Client: My target is the C1q domain of rat complement C1q subunit B: KATQKVAFSALRTVNSALRPNQAIRFEKVITNVNDNYEPRSGKFTCKVPGLYYFTYHASSRGNLCVNIVRGRDRDRMQKVLTFCDYAQNTFQVTTGGVVLKLEQEEVVHLQATDKNSLLGVEGANSIFTGFLLFPDMDV

My starting antibody Fv is: VH: QVQLVQSGAEVKKPGASVKVSCKASGYTFTDSEINWVRQAPGQGLEWMGDINIGDGEIQYDKKFQGRVTMTRDTSISTAYMELSRLRSDDTAVYYCARQRAPDSDEPDIQVWGQGTTVTVSS VL: DIQMTQSPSFLSASVGDRVTITCRASQGISNKLAWYQQKPEKAPKRLIYAASTLDSGVPSRFSGSGSGTEFTLTISSLQPEDFATYYCQQQYQFPFTFGQGTKLEIK

Computed backbone of the complex, before any changes:
Amino acid sequence: KATQKVAFSALRTVNSALRPNQAIRFEKVITNVNDNYEPRSGKFTCKVPGLYYFTYHASSRGNLCVNIVRGRDRDRMQKVLTFCDYAQNTFQVTTGGVVLKLEQEEVVHLQATDKNSLLGVEGANSIFTGFLLFPDMDV
Amino acid sequence: QVQLVQSGAEVKKPGASVKVSCKASGYTFTDSEINWVRQAPGQGLEWMGDINIGDGEIQYDKKFQGRVTMTRDTSISTAYMELSRLRSDDTAVYYCARQRAPDSDEPDIQVWGQGTTVTVSS
Amino acid sequence: DIQMTQSPSFLSASVGDRVTITCRASQGISNKLAWYQQKPEKAPKRLIYAASTLDSGVPSRFSGSGSGTEFTLTISSLQPEDFATYYCQQQYQFPFTFGQGTKLEIK
């Protein structure tokens, strides 16, 4: 029986410049069940250990590489995946996704790179989504 | 001691702009967000927007989108709010308030500036 | 946007009274609610954040409770310095809206 609910989806609605290694902030919350996602930082923090699915869809008109990163400490985040799209003045959508087994207090966020042509406007949305598939039952 | 000191009162005509400053001291300015809140005479508090001082990212209430600009100058620990195309109903006290950035290790101490009265009249 | 509705808008009470102010959110905001006190001609002061956590230096007669959509600020034994206007603010999602305020006056 699944009695724990963890899910979020949040949009990025700003076009401010991103710096390499910056956590990408998706500040407009659509869904944030159990409040594991912090829109002020763009970070998901695991409270319920288990298997989680994360995905993003990022609109771009240029070169964009996005990292999915995980870790417990801000200074020791691991790159799980990097997805890139290289374009010259062409509108594209870059996406990535992964299932991760997370422990309590682990953090997941998207991370900007030096290829940072990310849009966040009406009609060219960028979104970050995650949810709990299965909680750990081994206690 | 954590302190926010705002610029002085302003009297403006409709159509003009005003820029209010908010100087911070007593804490690590870049580990904070500055919120701007206004209060019309006899009315309640109205959130206008915030700026993350570390990365410069900003959120505005839609009501002010297109008329408000929030900036900061980290070299002098100062945040600014500029409101353009002023109307008489923009007459209010404008406050800045400090909030810990979400990634900061600093204590979550909220501090408000003393307020800046802006009067818009013909 | 999330609307925050306070009740009552006005409250008259005597020193020593137990006072309760309620704040209702138009949608669930978890525990992401702050309470502020504002005296005439002064900036607001945060009393409580995360629905029930007292800020440093706030007297223990103030308490907060609630989660989801219904929140309560309680003053257990009213003091002369507590006559002020009180505001709630949701901190769940932008824009971080305030309630309309509750003015607490001496009876």

Where do they meet?

Consultant: On strands and loops rich in charge, including the target's Arg12, Arg25, Glu38, Arg40 and Lys43. All structures and binding effects here are computed, not measured. Numbering is sequential along each chain; binder residues carry VH or VL, and unprefixed residues are the target's.

Client: The first round swaps VL Y92R and VL Q93M in CDR-L3. The tyrosine grazes Asn32, Asp35 and Pro39, the glutamine Val29. What would you expect this to do to binding?

Consultant: Probably weaken it greatly. No reliable pose emerges, so contacts cannot say why. The starting design remains our reference, the best so far, on which each round builds.

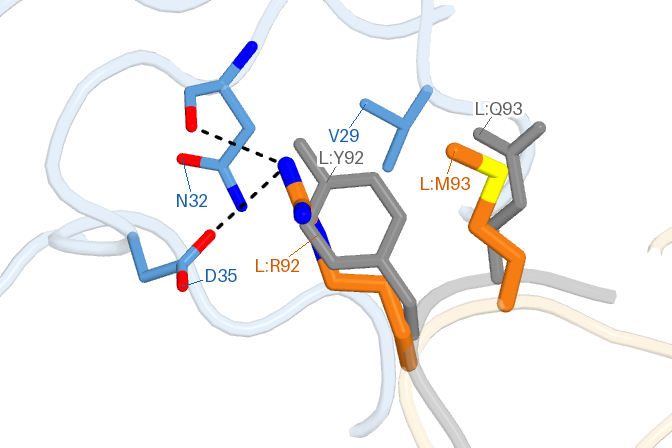
VL Y92R and VL Q93M, with old side chains gray, new ones orange, and target Val29, Asn32 and Asp35 blue. These views use one predicted model apiece and draw its polar contacts as dashes; the description keeps to bonds found in a majority of the models.

Client: Take VH D55Y in CDR-H2 and VH A101S in CDR-H3. The aspartate forms a salt bridge with Arg25; the alanine brushes Arg40. Would you call the result a stronger or weaker binder?

Consultant: Stronger, by prediction, so both swaps enter the reference. VH Tyr55 lies against Arg19 and Gln22, with a backbone hydrogen bond to Arg19, while VH Ser101 still only brushes Arg40. VH Glu33 picks up Arg25, and VL Tyr92 engages Asn32 and Pro39. The ring plausibly adds packing while another acid serves Arg25, though neither swap is isolated.

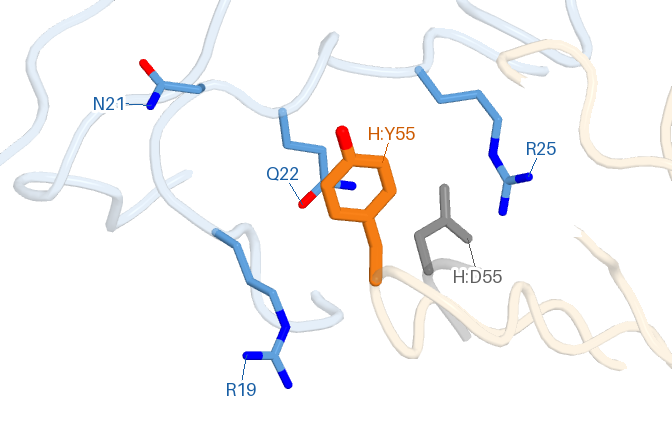
VH D55Y with target Arg19, Gln22 and Arg25.

Client: Classify VH Y55D with VH D105S for affinity. The tyrosine has those Arg19 and Gln22 contacts, and the CDR-H3 aspartate pairs with Arg74.

Consultant: Affinity-reducing in the model. VH Asp55 regains Arg25, but VH Ser105 has no steady partner, and the recent gains at VH Glu33 and VL Tyr92 vanish. Losing either the ring or the Arg74 salt bridge could be responsible.

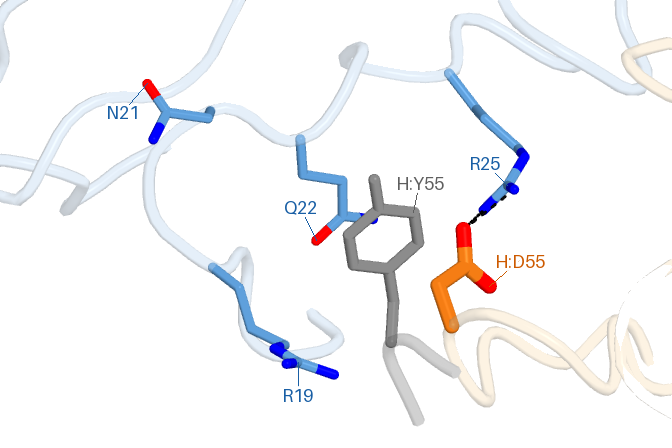
VH Y55D with target Arg19, Gln22 and Arg25.

Client: VH Y55R and VH S101M replace that same tyrosine and the serine skimming Arg40. Frankly, good or bad news for binding?

Consultant: Bad: predicted binding suffers. VH Arg55 keeps the Arg19 backbone bond and reaches Ala23's backbone, but the ring's packing goes, and VH Met101 adds no firm contact. Another positive charge may also suit this arginine-rich patch poorly.

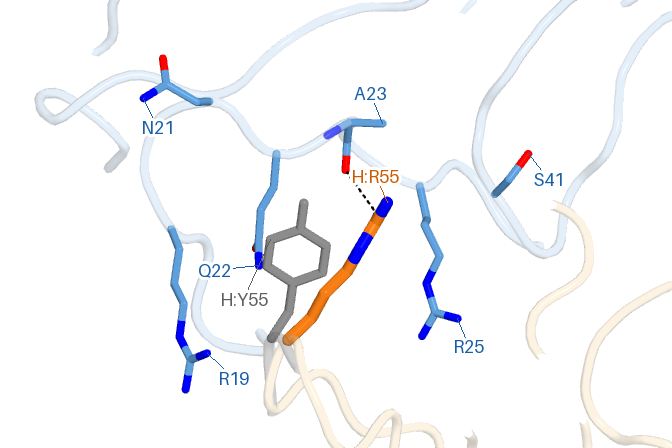
VH Y55R with target Arg19, Gln22, Ala23 and Arg25.

Client: What would you expect from VH S101G with VL Q93E? The serine skims Arg40, and in this reference the glutamine hydrogen-bonds to Val29's backbone.

Consultant: Probably much weaker binding, with no dependable pose. Glutamate lacks glutamine's hydrogen-bond donor, and glycine may loosen CDR-H3, but both explanations are inferences.

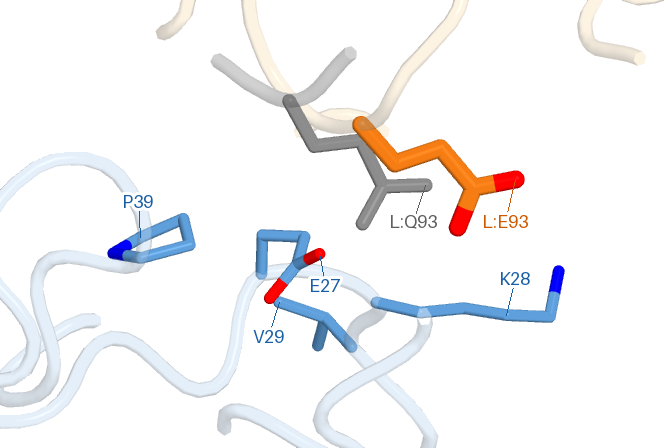
VL Q93E with target Glu27, Lys28, Val29 and Pro39.

Client: Suppose we make VL S30R in CDR-L1 and VL Y92D. The serine hydrogen-bonds to Asp35; the tyrosine rests on Val29 and Pro39 and bonds to Asn32. Stronger or weaker?

Consultant: Far weaker, as modelled, and the complex is too uncertain to read. Aspartate presumably cannot cover that nonpolar surface, and arginine may be too long for the serine's place.

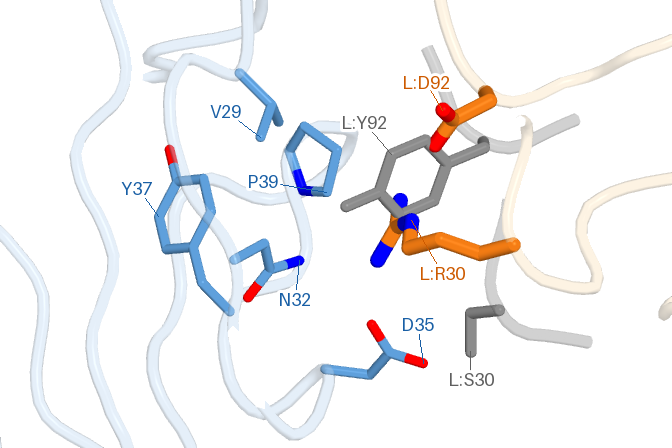
VL Y92D and VL S30R with target Val29, Asn32, Asp35 and Pro39.

Client: How would you classify VH Y55R with VH Q59Y, both in CDR-H2? The existing tyrosine meets Arg19 and Gln22; the glutamine hydrogen-bonds to Glu27.

Consultant: Strongly affinity-reducing, by prediction. VH Arg55 bonds to the backbones of Ala23 and Ser41 but sits near Arg25. VH Tyr59 leans on Val14 and Glu27 without the hydrogen bond, and VH Glu33 loses Arg25. Repulsion and lost polar contacts probably outweigh the additions.

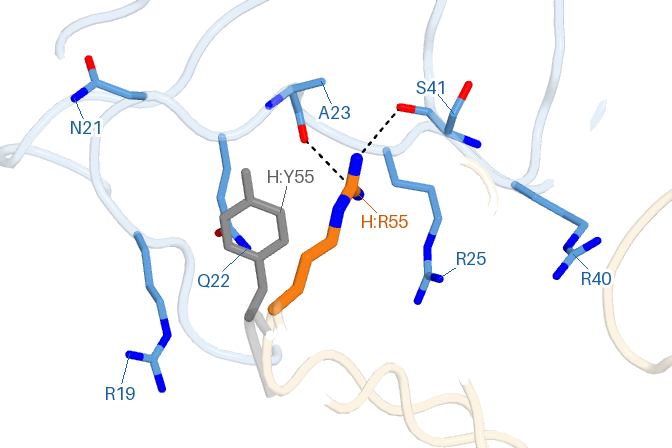
VH Y55R with target Arg19, Ala23, Arg25 and Ser41.

Client: VH Y55D and VL Q93H change the ring on Arg19 and Gln22 and the amide on Val29's backbone. Good news or bad?

Consultant: Bad: computed binding falls sharply. VH Asp55 pairs with Arg25, while VL His93 lies against Lys28 without the Val29 bond, and VL Tyr92 loses Asn32 and Pro39. The drop exceeds the earlier one with VH Y55D, which suggests the histidine contributes.

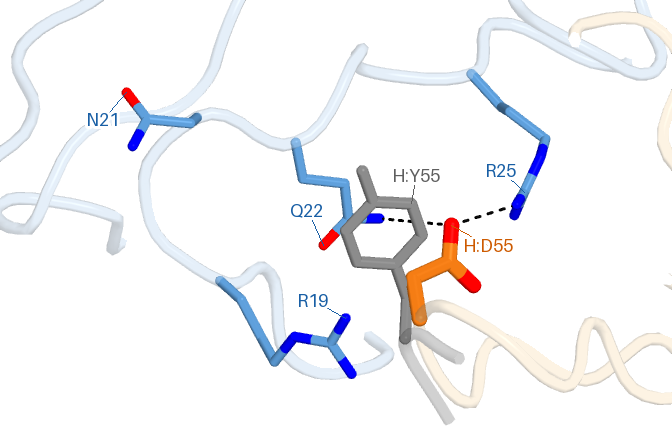
VH Y55D with target Arg19, Gln22 and Arg25.

Client: What should VL Y92F and VL F96Y do to binding, if anything? In CDR-L3, the tyrosine contacts Val29, Asn32 and Pro39, and the phenylalanine lies against Arg40.

Consultant: Probably weaken it severely; no trustworthy pose results. One ring loses the hydroxyl that likely bonds to Asn32, and the other gains one that may not fit beside Arg40. Either could matter.

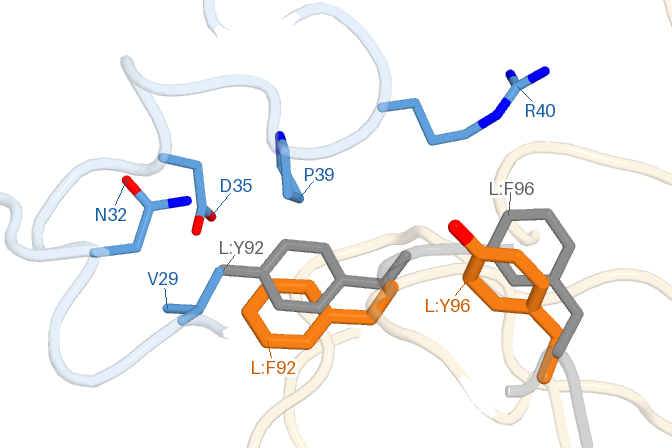
VL Y92F and VL F96Y with target Val29, Asn32, Pro39 and Arg40.

Client: Would VH P102E with VL Q93N bind more strongly or weakly? The CDR-H3 proline nestles against Arg40 and Ser41; the glutamine holds Val29's backbone.

Consultant: Much more weakly, the model says, without settling on a pose. Proline's rigidity may shape the loop, and asparagine may be too short to reach Val29.

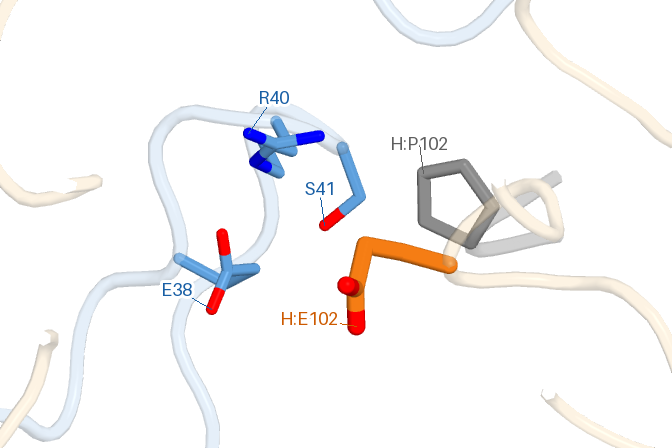
VH P102E with target Glu38, Arg40 and Ser41.

Client: Classify VH R100L in CDR-H3 with VL Q91I in CDR-L3. The arginine's backbone hydrogen-bonds to Arg40, which the glutamine only grazes.

Consultant: Affinity-enhancing, by prediction, and this becomes the reference. VH Leu100 keeps the backbone bond, and VL Ile91 still just grazes Arg40. Elsewhere, VL Lys32 forms a salt bridge with Glu38, VH Pro102 also meets Glu38, and VH Gln59 bonds to Thr13, although VH Glu33 releases Arg25. Shedding positive charge near a basic site may help, or either swap may settle the loops.

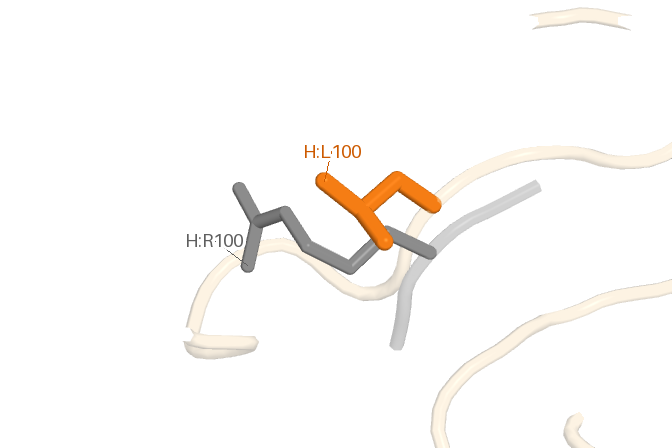
VH R100L, with no target residue near enough to draw.

Client: Now VH Q99G and VH L100P in CDR-H3. The glutamine brushes Arg40, and the leucine bonds to it through the backbone. Plainly, what is the news?

Consultant: Predicted binding suffers badly. VH Gly99 has no steady contact, VH Pro100 loses the hydrogen bond, and VH Gln59 lets go of Thr13. Adjacent glycine and proline probably reshape the backbone that receives Arg40.

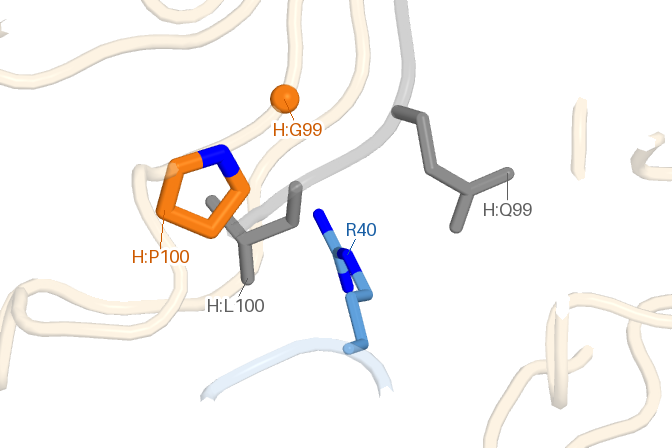
VH L100P and VH Q99G with target Arg40.

Client: What do you expect of VH D103E with VL Q93I? The CDR-H3 aspartate pairs with Lys43 and makes a backbone bond to Arg74. The glutamine now touches Pro39 as well as Val29.

Consultant: Probably a large loss of binding, with no credible pose to inspect. Isoleucine's side chain cannot hydrogen-bond, and glutamate's extra length might misplace the charge.

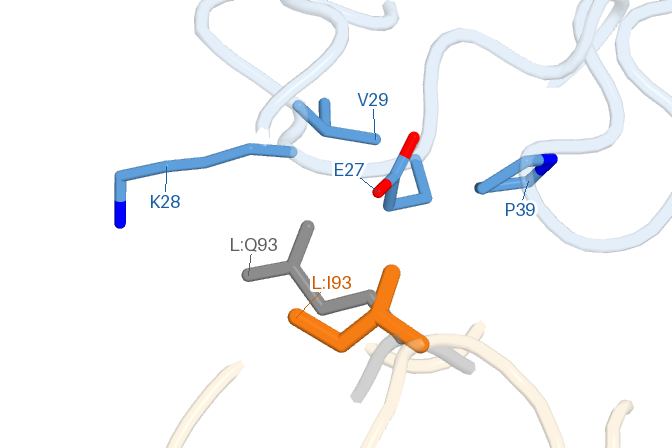
VL Q93I with target Glu27, Lys28, Val29 and Pro39.

Client: Consider VH Q99L with VL I29V. The glutamine lightly touches Arg40; the CDR-L1 isoleucine has no steady target contact. Stronger or weaker?

Consultant: Stronger in the model, and both join the reference. VH Leu99 packs against Arg40, plausibly because leucine suits the hydrocarbon stretch of arginine. VL Val29 makes no steady contact either, though an indirect contribution remains possible.

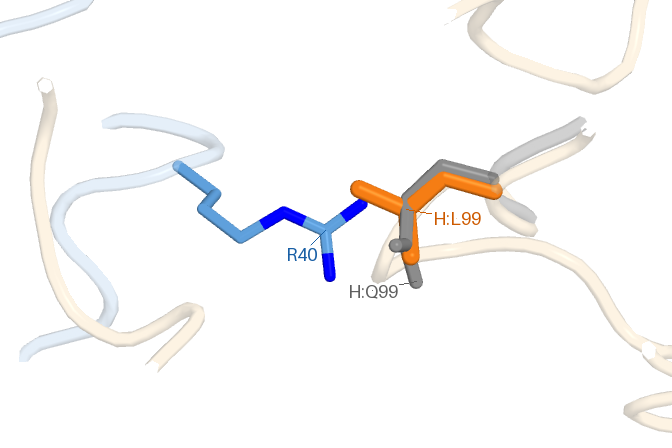
VH Q99L with target Arg40.

Client: Classify VL Q93W with VL F96Q. The glutamine contacts Val29 and Pro39, and the phenylalanine flanks Arg40.

Consultant: Predicted to be strongly affinity-reducing, so the reference stands. Without a reliable pose, I can only infer that tryptophan crowds its site or that Arg40 misses its aromatic neighbour.

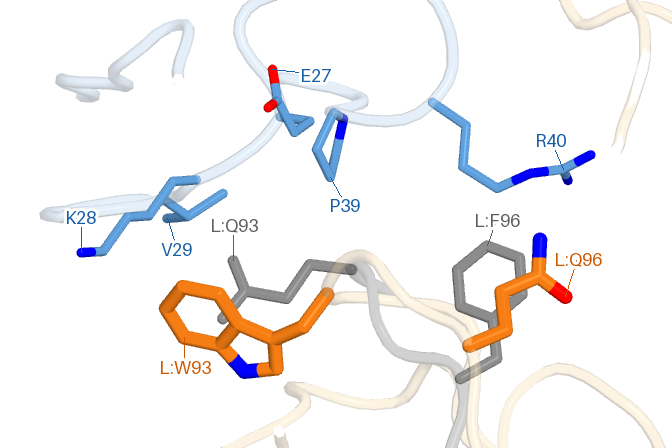
VL Q93W and VL F96Q with target Val29, Pro39 and Arg40.

Client: Which design is best overall?

Consultant: The one carrying VH D55Y, VH Q99L, VH R100L, VH A101S, VL I29V and VL Q91I. Its predicted binding is far better than the start's, with a confidently modelled interface. Its sequence is: VH: QVQLVQSGAEVKKPGASVKVSCKASGYTFTDSEINWVRQAPGQGLEWMGDINIGYGEIQYDKKFQGRVTMTRDTSISTAYMELSRLRSDDTAVYYCARLLSPDSDEPDIQVWGQGTTVTVSS VL: DIQMTQSPSFLSASVGDRVTITCRASQGVSNKLAWYQQKPEKAPKRLIYAASTLDSGVPSRFSGSGSGTEFTLTISSLQPEDFATYYCQQIYQFPFTFGQGTKLEIK

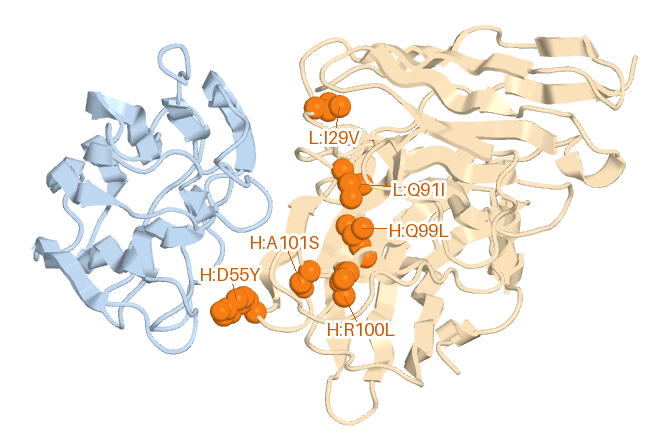
The final complex, with the target pale blue, the binder pale orange and changed side chains as orange spheres.

Client: So what does this target want from a binder?

Consultant: The predictions favor surrounding Arg40 with an acid at VH Glu33, nonpolar packing from VH Leu99, VH Pro102 and VL Phe96, and a backbone bond from VH Leu100. They also favor acids facing other basic residues: VH Glu57 for Arg12 and Arg25, and VH Asp103 for Lys43. VL Lys32 supplies the opposite charge for Glu38.

Around these, they favor an aromatic VH Tyr55 against Gln22, VL Tyr92 over Val29 and Pro39, and neutral hydrogen-bonding side chains at VH Gln59, VL Ser30 and VL Gln93.

They argue against a charge at VH position 55, glycine and proline at VH positions 99 and 100, and replacing VL Tyr92 or VL Gln93, even conservatively. Because the swaps come in pairs, each single-position preference remains an inference.